Stepwise mutation of a minibinder against a Salinispora tail terminator

The target is the tail terminator from Salinispora.

Target sequence: MNLTDVMRDIAARLATIDDSWSVYPYPPGTVSAPAAVVSYPDTYTYDATYGRGSDELTLTVALVAGRVHDDSTRDQLSTWLAGTGDTSVKAGLEADEGNYTAFDSIHVAGVEFDTTTIGSNTHMVALVEVRIAGQGGQ

Starting binder sequence: SEEFKKLEVESLKELLLMLIEQNEPEKYEEMKKEIESELAGKSYEEQIKLLFKMMKDFVNMIWANQ

In silico complex, binder last:
């Protein structure tokens, strides 16, 4: 798998799930909320001698919503985090499996919640864990 | 400020309740009472951590059961 192509393919799919957010295929210097940010993965520990035909990696997609106290922030996150629906991140990413060029399988494994400061404002963040598998040895 | 802290806690609680209402409407009133009981008497930091944990557990359950 080519890491840059994996991250770009994920970002391209995210951009079609909801057209109201800015999508970043890698962490930018500045984030404009609402945003979806594809983070650099942890290195996988899988030995290349163990199955050079299949690699796995895990990365985080940060969903940066509006300000914590805005009503629109709750609306954004509730539709993004639903298990189904046209704006569901889990459903949207997984439904396109088989159509990605850079990898073979994708699983949205879980989420954690946090806040971050942008300017003088506190924003909600959902940290979505995404597991990727594809052709190895590259 | 204390007012922003209260708004943050209330906003997180309302998000969790919205997720519950959308996905488990039959259990909404029961879960709302439990959440309010669990938050009662806790500090701001404890309430934020608890709400983050509840949202994580709830969404992960929804995603596992779809």

All structures described here, and every gain, loss or absence of change, are estimated by computation rather than measured.

Step 1 introduces E8→N and K56→L into the binder and is predicted to destabilize the complex greatly. In the starting design, loop residue E8 rests against target V68, and K56 in helix 3 forms a salt bridge with target E112. Leucine cannot make that charge pair, but the mutant cannot be placed reliably on the target, so its contacts are unknown. The starting sequence remains the working design.

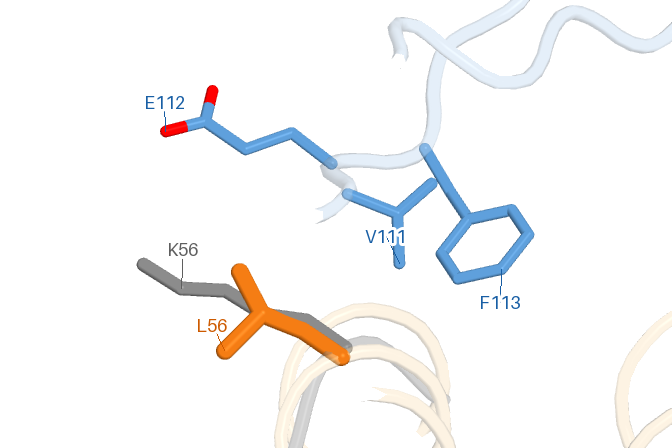
K56→L with target V111, E112 and F113, showing the old side chain in gray, the new one in orange and target residues in blue. Throughout, dashed lines are the polar contacts of just the one model drawn; the description keeps to bonds found in a majority of the models.

With E8→M and M18→L in step 2, predicted affinity decreases. M8 keeps target V68 and adds T115, while L18 in helix 1 meets target R74 and S78 as methionine does. These contacts do not account for the decrease.

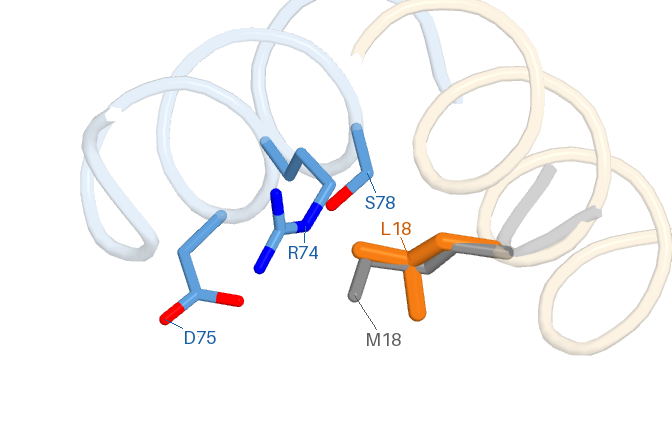
M18→L with target R74, D75 and S78.

Step 3, L15→V with Q22→N, leaves predicted affinity essentially unchanged. Both mutations shorten side chains in helix 1. V15 still reaches target R74 and L77, and N22 hydrogen-bonds to target S78, which Q22 only grazes. Neither is retained.

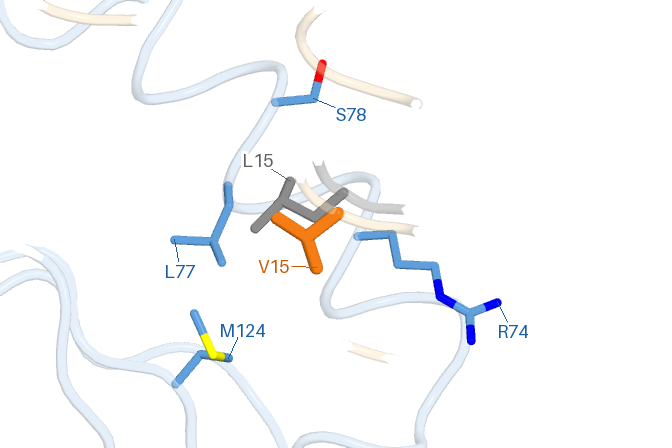
L15→V with target R74, L77, S78 and M124.

For K56→V and W63→Y in step 4, the predicted effect is strongly negative. W63 in helix 3 lies against target L81, K90, V108, G110, V111 and V128. Tyrosine preserves its hydrogen bond to the target L81 backbone but loses the packing against L81, V111 and V128, suggesting that the smaller ring underfills this largely hydrophobic site. V56 also gives up the salt bridge to target E112, so either mutation may be responsible.

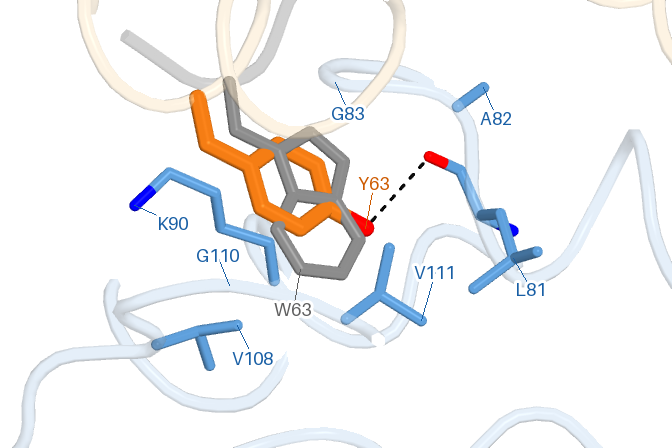
W63→Y with target L81, K90, V108, G110 and V111.

Step 5 combines Q22→E with F52→I and comes out far behind in the prediction. F52 in helix 3 spans target F113, D114 and M124, whereas isoleucine retains only F113. Position 22 stays at the margin of the interface, so poorer coverage by the β-branched side chain is a plausible cause, although a cost from the added negative charge cannot be excluded.

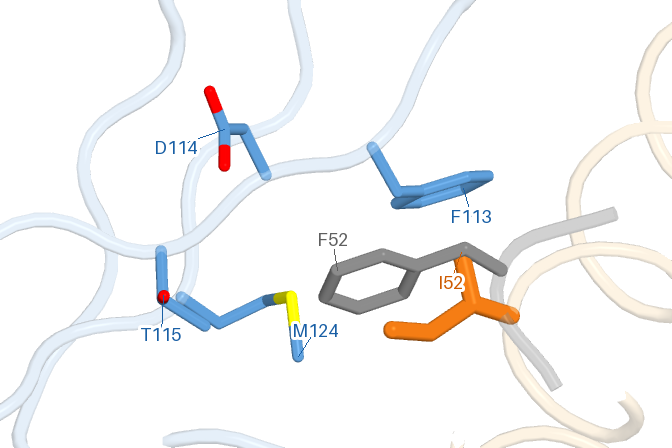
F52→I with target F113, D114, T115 and M124.

In step 6, M18→H and Q66→Y are predicted to destabilize the complex. H18 stays against target R74 and trades packing on S78 for a hydrogen bond to D75. At the binder's C-terminus, Y66 keeps target G83 but exchanges K90 for T84. The new contacts apparently do not repay those lost.

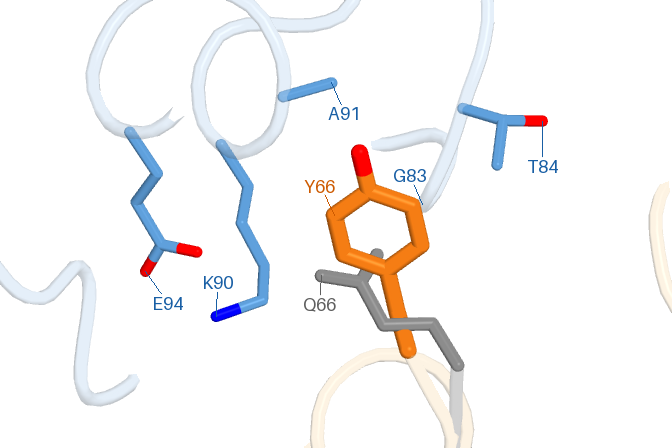
Q66→Y with target G83, T84 and K90.

Step 7 brings E8→R and F52→W, and predicted affinity decreases sharply. W52 keeps the partners of phenylalanine and adds target T115, but R8 only skims target H69 and T115. Binder positions 8 and 11 both lose target V68, and Q66 loses target K90. The bulkier ring may shift the binder, or the arginine may unsettle the loop.

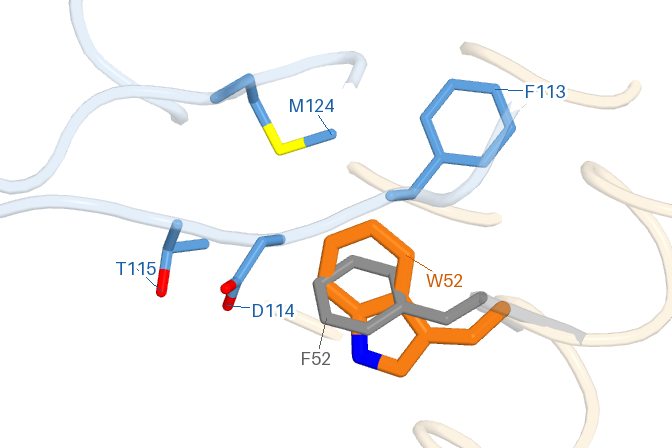
F52→W with target F113, D114, T115 and M124.

The predicted effect of F52→L and Q66→N in step 8 is neutral. Unlike isoleucine, leucine maintains contact with target F113, D114 and M124, suggesting that shape matters more here than aromaticity. N66 keeps target G83 and releases K90, while binder E8 moves from target V68 to T122. The working design is unchanged.

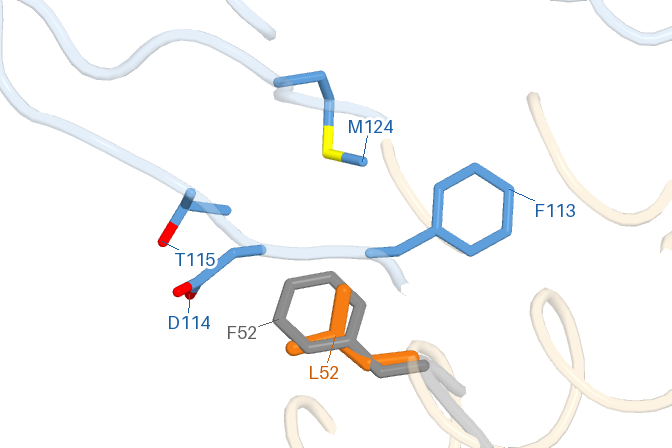
F52→L with target F113, D114, T115 and M124.

Step 9, E8→Q with S11→Q, comes out about level in the prediction. S11 in helix 1 touches only target V68. The longer glutamine also lies against target R74 and hydrogen-bonds to it and to the backbones of V68 and D70, while Q8 stays on V68. The added bonds may do little more than offset the cost of desolvating polar groups, and the pair is not kept.

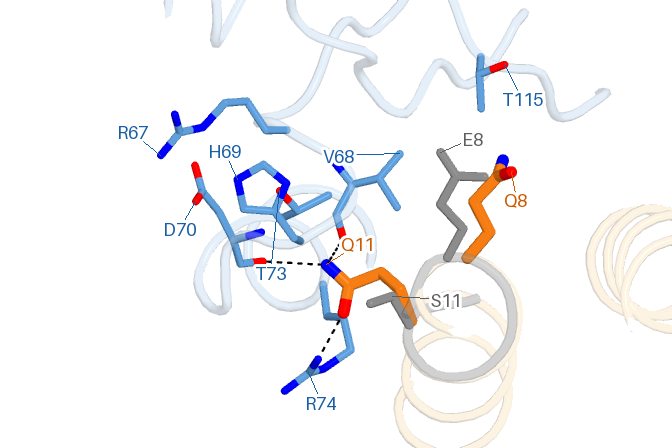
S11→Q and E8→Q with target V68, D70 and R74.

Q22→T and K56→F, in step 10, are predicted to destabilize the complex severely. T22 remains peripheral, near target S78 and A82. F56 lies against target V111 and E112 but cannot pair with the carboxylate. As in steps 1 and 4, a large predicted loss accompanies removal of this positive charge, which implicates the salt bridge without isolating it.

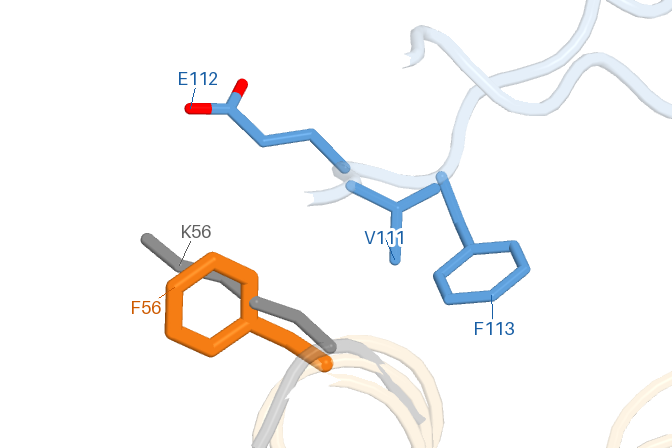
K56→F with target V111, E112 and F113.

In step 11, L12→K and I62→N have a negative predicted effect. K12 in helix 1 still contacts target M124, and position 62 in helix 3 still only brushes target G83. Binder Q66 loses target K90, but that loss is tolerated in step 8, so the contacts offer little explanation. Replacing hydrophobic residues with polar ones might weaken the binder's own packing.

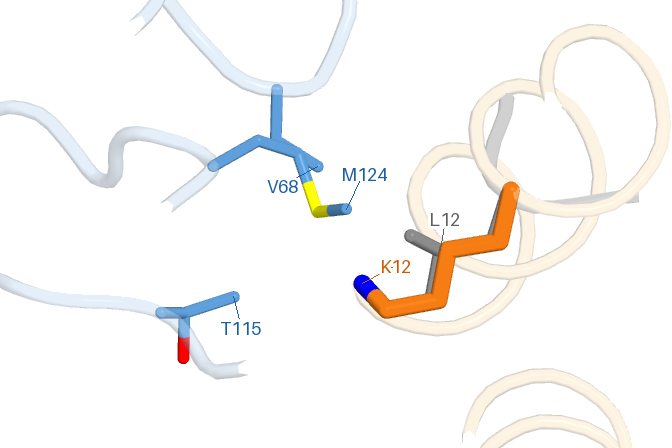
L12→K with target V68, T115 and M124.

Step 12 introduces S11→D and K56→R, and predicted affinity increases. In place of the serine's contact with target V68, D11 forms a salt bridge with target R74 and a hydrogen bond to H69. R56 preserves the salt bridge to target E112 and adds packing against F113. Binder L7 now engages target V68 and T115 as E8 withdraws, and M18 shifts from target S78 to D75. Both new side chains complement nearby target charges, although their contributions cannot be separated. Both enter the working design.

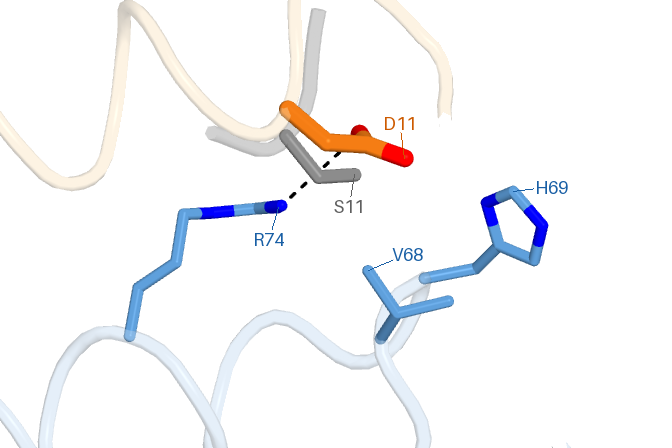
S11→D with target V68, H69 and R74.

Against this new working design, M55→I with Q66→E in step 13 comes out far behind in the prediction. I55 in helix 3 still meets target F113, E66 keeps target K90 but loses G83, and binder L7 loses target T115. These changes seem modest for so large an effect, and the poorer fit of a β-branched residue in a helix may contribute.

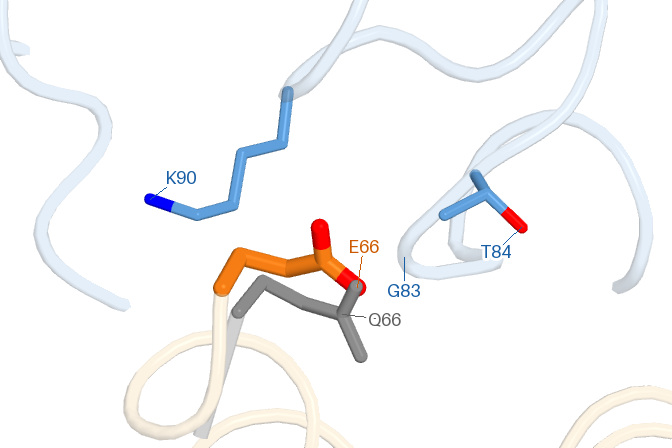
Q66→E with target G83, T84 and K90.

Step 14, E8→K with D11→K, is predicted to destabilize the complex. K11 finds a salt bridge with target D71 but forfeits the one with R74 and the hydrogen bond to H69. K8 makes only glancing contact, and binder L7 loses target V68 and T115. A positive charge may be less suited than aspartate to the neighborhood of target R74.

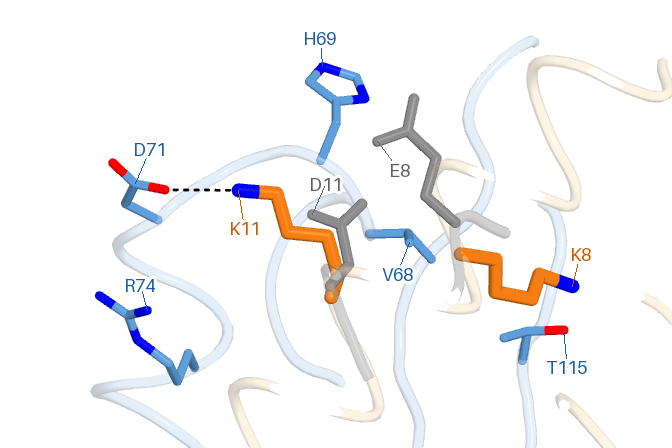
D11→K and E8→K with target V68, H69, D71 and R74.

With L12→G and Q22→E in step 15, predicted affinity decreases. In the working design, L12 now only grazes target M124, while Q22 rests against target S78 and hydrogen-bonds to it. E22 keeps that bond without the packing, and binder N23 loses its contacts with target A82 and G83. Glycine may loosen helix 1, and glutamate may be unfavorable near target D75.

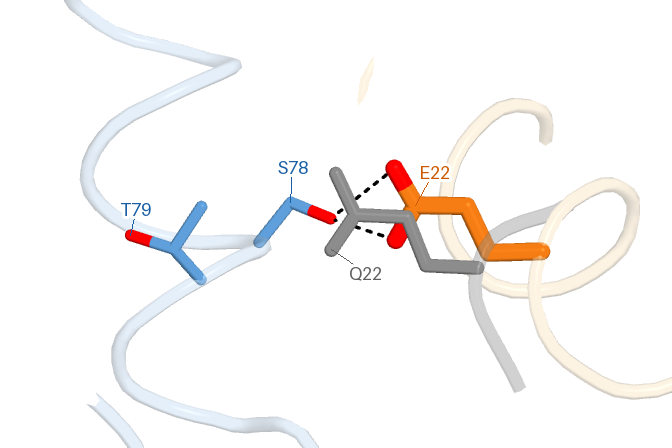
Q22→E with target S78 and T79.

For D11→Y and E14→L in step 16, the predicted effect is negative. Y11 covers target V68, R74 and M124 and hydrogen-bonds to the R74 backbone, while L14 in helix 1 makes fuller contact with R74 than glutamate does. The D11 salt bridge disappears, however, and binder L7 loses target V68 and T115. The extra bulk appears to be an inadequate substitute.

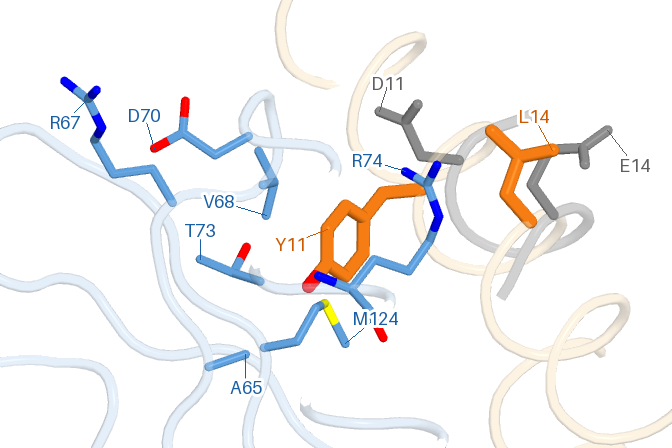
D11→Y and E14→L with target V68, R74 and M124.

Step 17 pairs L7→M with E14→Y and comes out behind in the prediction. Y14 settles against target R74, but M7 makes no persistent contact where leucine touches target V68 and T115. The more flexible methionine may anchor the N-terminal loop less well.

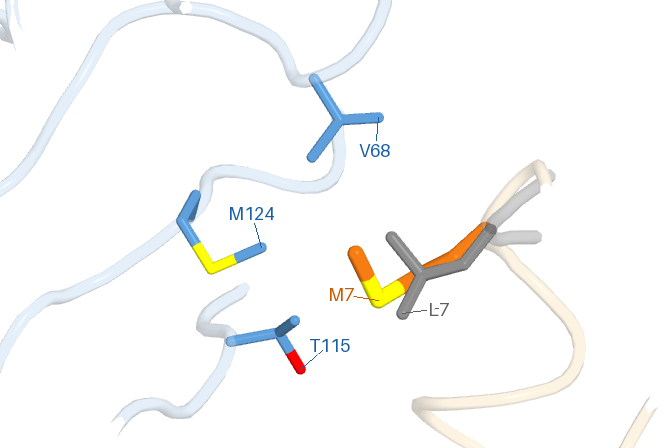
L7→M with target V68, T115 and M124.

In step 18, Q22→S and Q66→M make no appreciable difference to predicted affinity. The short serine loses the hydrogen bond to target S78, while M66 reproduces the contacts of glutamine with target G83 and K90. Together with step 3, this suggests that the S78 bond alone contributes little. Neither mutation is carried forward.

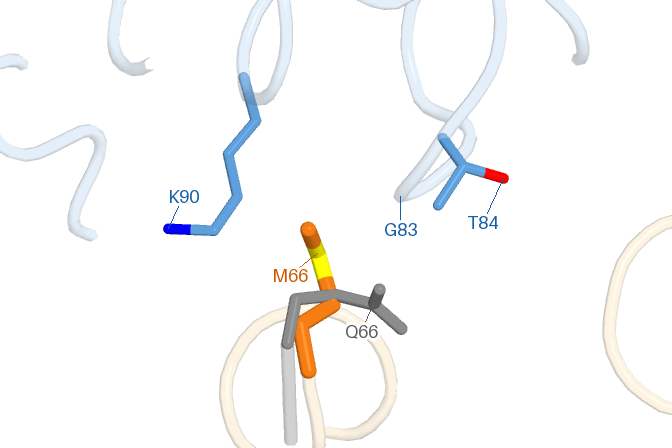
Q66→M with target G83, T84 and K90.

Step 19 introduces Q22→R and Q66→N and is predicted to stabilize the complex. R22 retains the hydrogen bond to target S78, lies against T79 and reaches D75 to form a salt bridge. N66 keeps only target G83. Farther away, binder F4 gains contacts with target R67 and N121 and a backbone hydrogen bond with T122. Because Q66→N also occurs in the neutral step 8, the new charge pair is the likelier source of the gain, though it is not tested alone. Both mutations are retained.

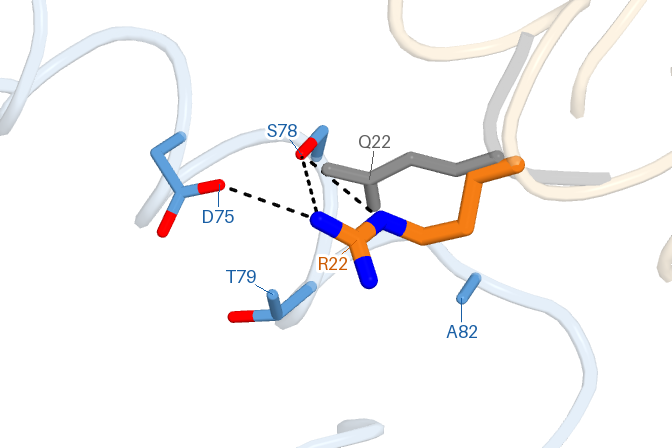
Q22→R with target D75, S78, T79 and A82.

The best design overall carries S11→D, Q22→R, K56→R and Q66→N. It comes out far ahead of the starting design in the prediction, and its interface is modelled with confidence.

Final binder sequence: SEEFKKLEVEDLKELLLMLIERNEPEKYEEMKKEIESELAGKSYEEQIKLLFKMMRDFVNMIWANN

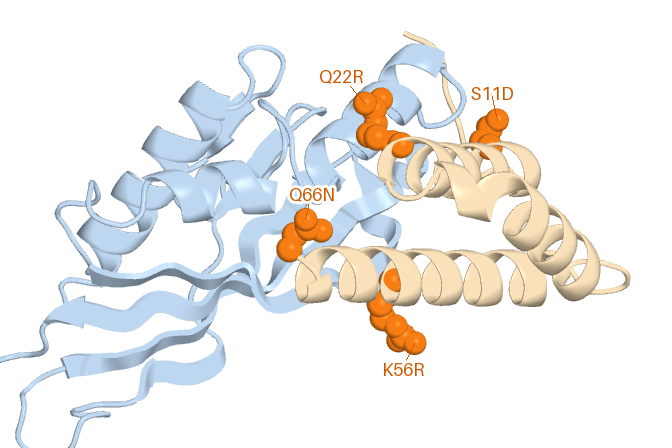
The final complex, with the target in pale blue, the binder in pale orange and side chains that differ from the start as orange spheres.

Against this target, the predictions favor well-fitted hydrophobic contacts flanked by complementary charges. In helix 3, W63 fills the site formed by target L81, V108, V111 and V128, F52 and M55 cover target F113, and V59 and N60 engage target V111. Position 52 appears to accept phenylalanine or leucine. In helix 1, L15, M18 and L19 line the target helix from R74 to L81, while F4 and L7 attach the N-terminal loop near target T122 and V68. The favored charges are aspartate at binder position 11, facing target R74, and arginines at 22 and 56, facing target D75 and E112. Position 66 tolerates glutamine, asparagine or methionine.

The predictions disfavor an uncharged residue at binder position 56, a smaller ring at 63, isoleucine or tryptophan at 52, isoleucine at 55, glutamate or tyrosine at 66, and lysine or tyrosine at 11. The tested replacements of L7, L12, E14 and M18 also accompany predicted losses. Because every mutation is made as part of a pair, these assignments remain inferences. Additional contacts alone are not reliably favored, and both predicted gains add a salt bridge while preserving the hydrophobic center of the interface.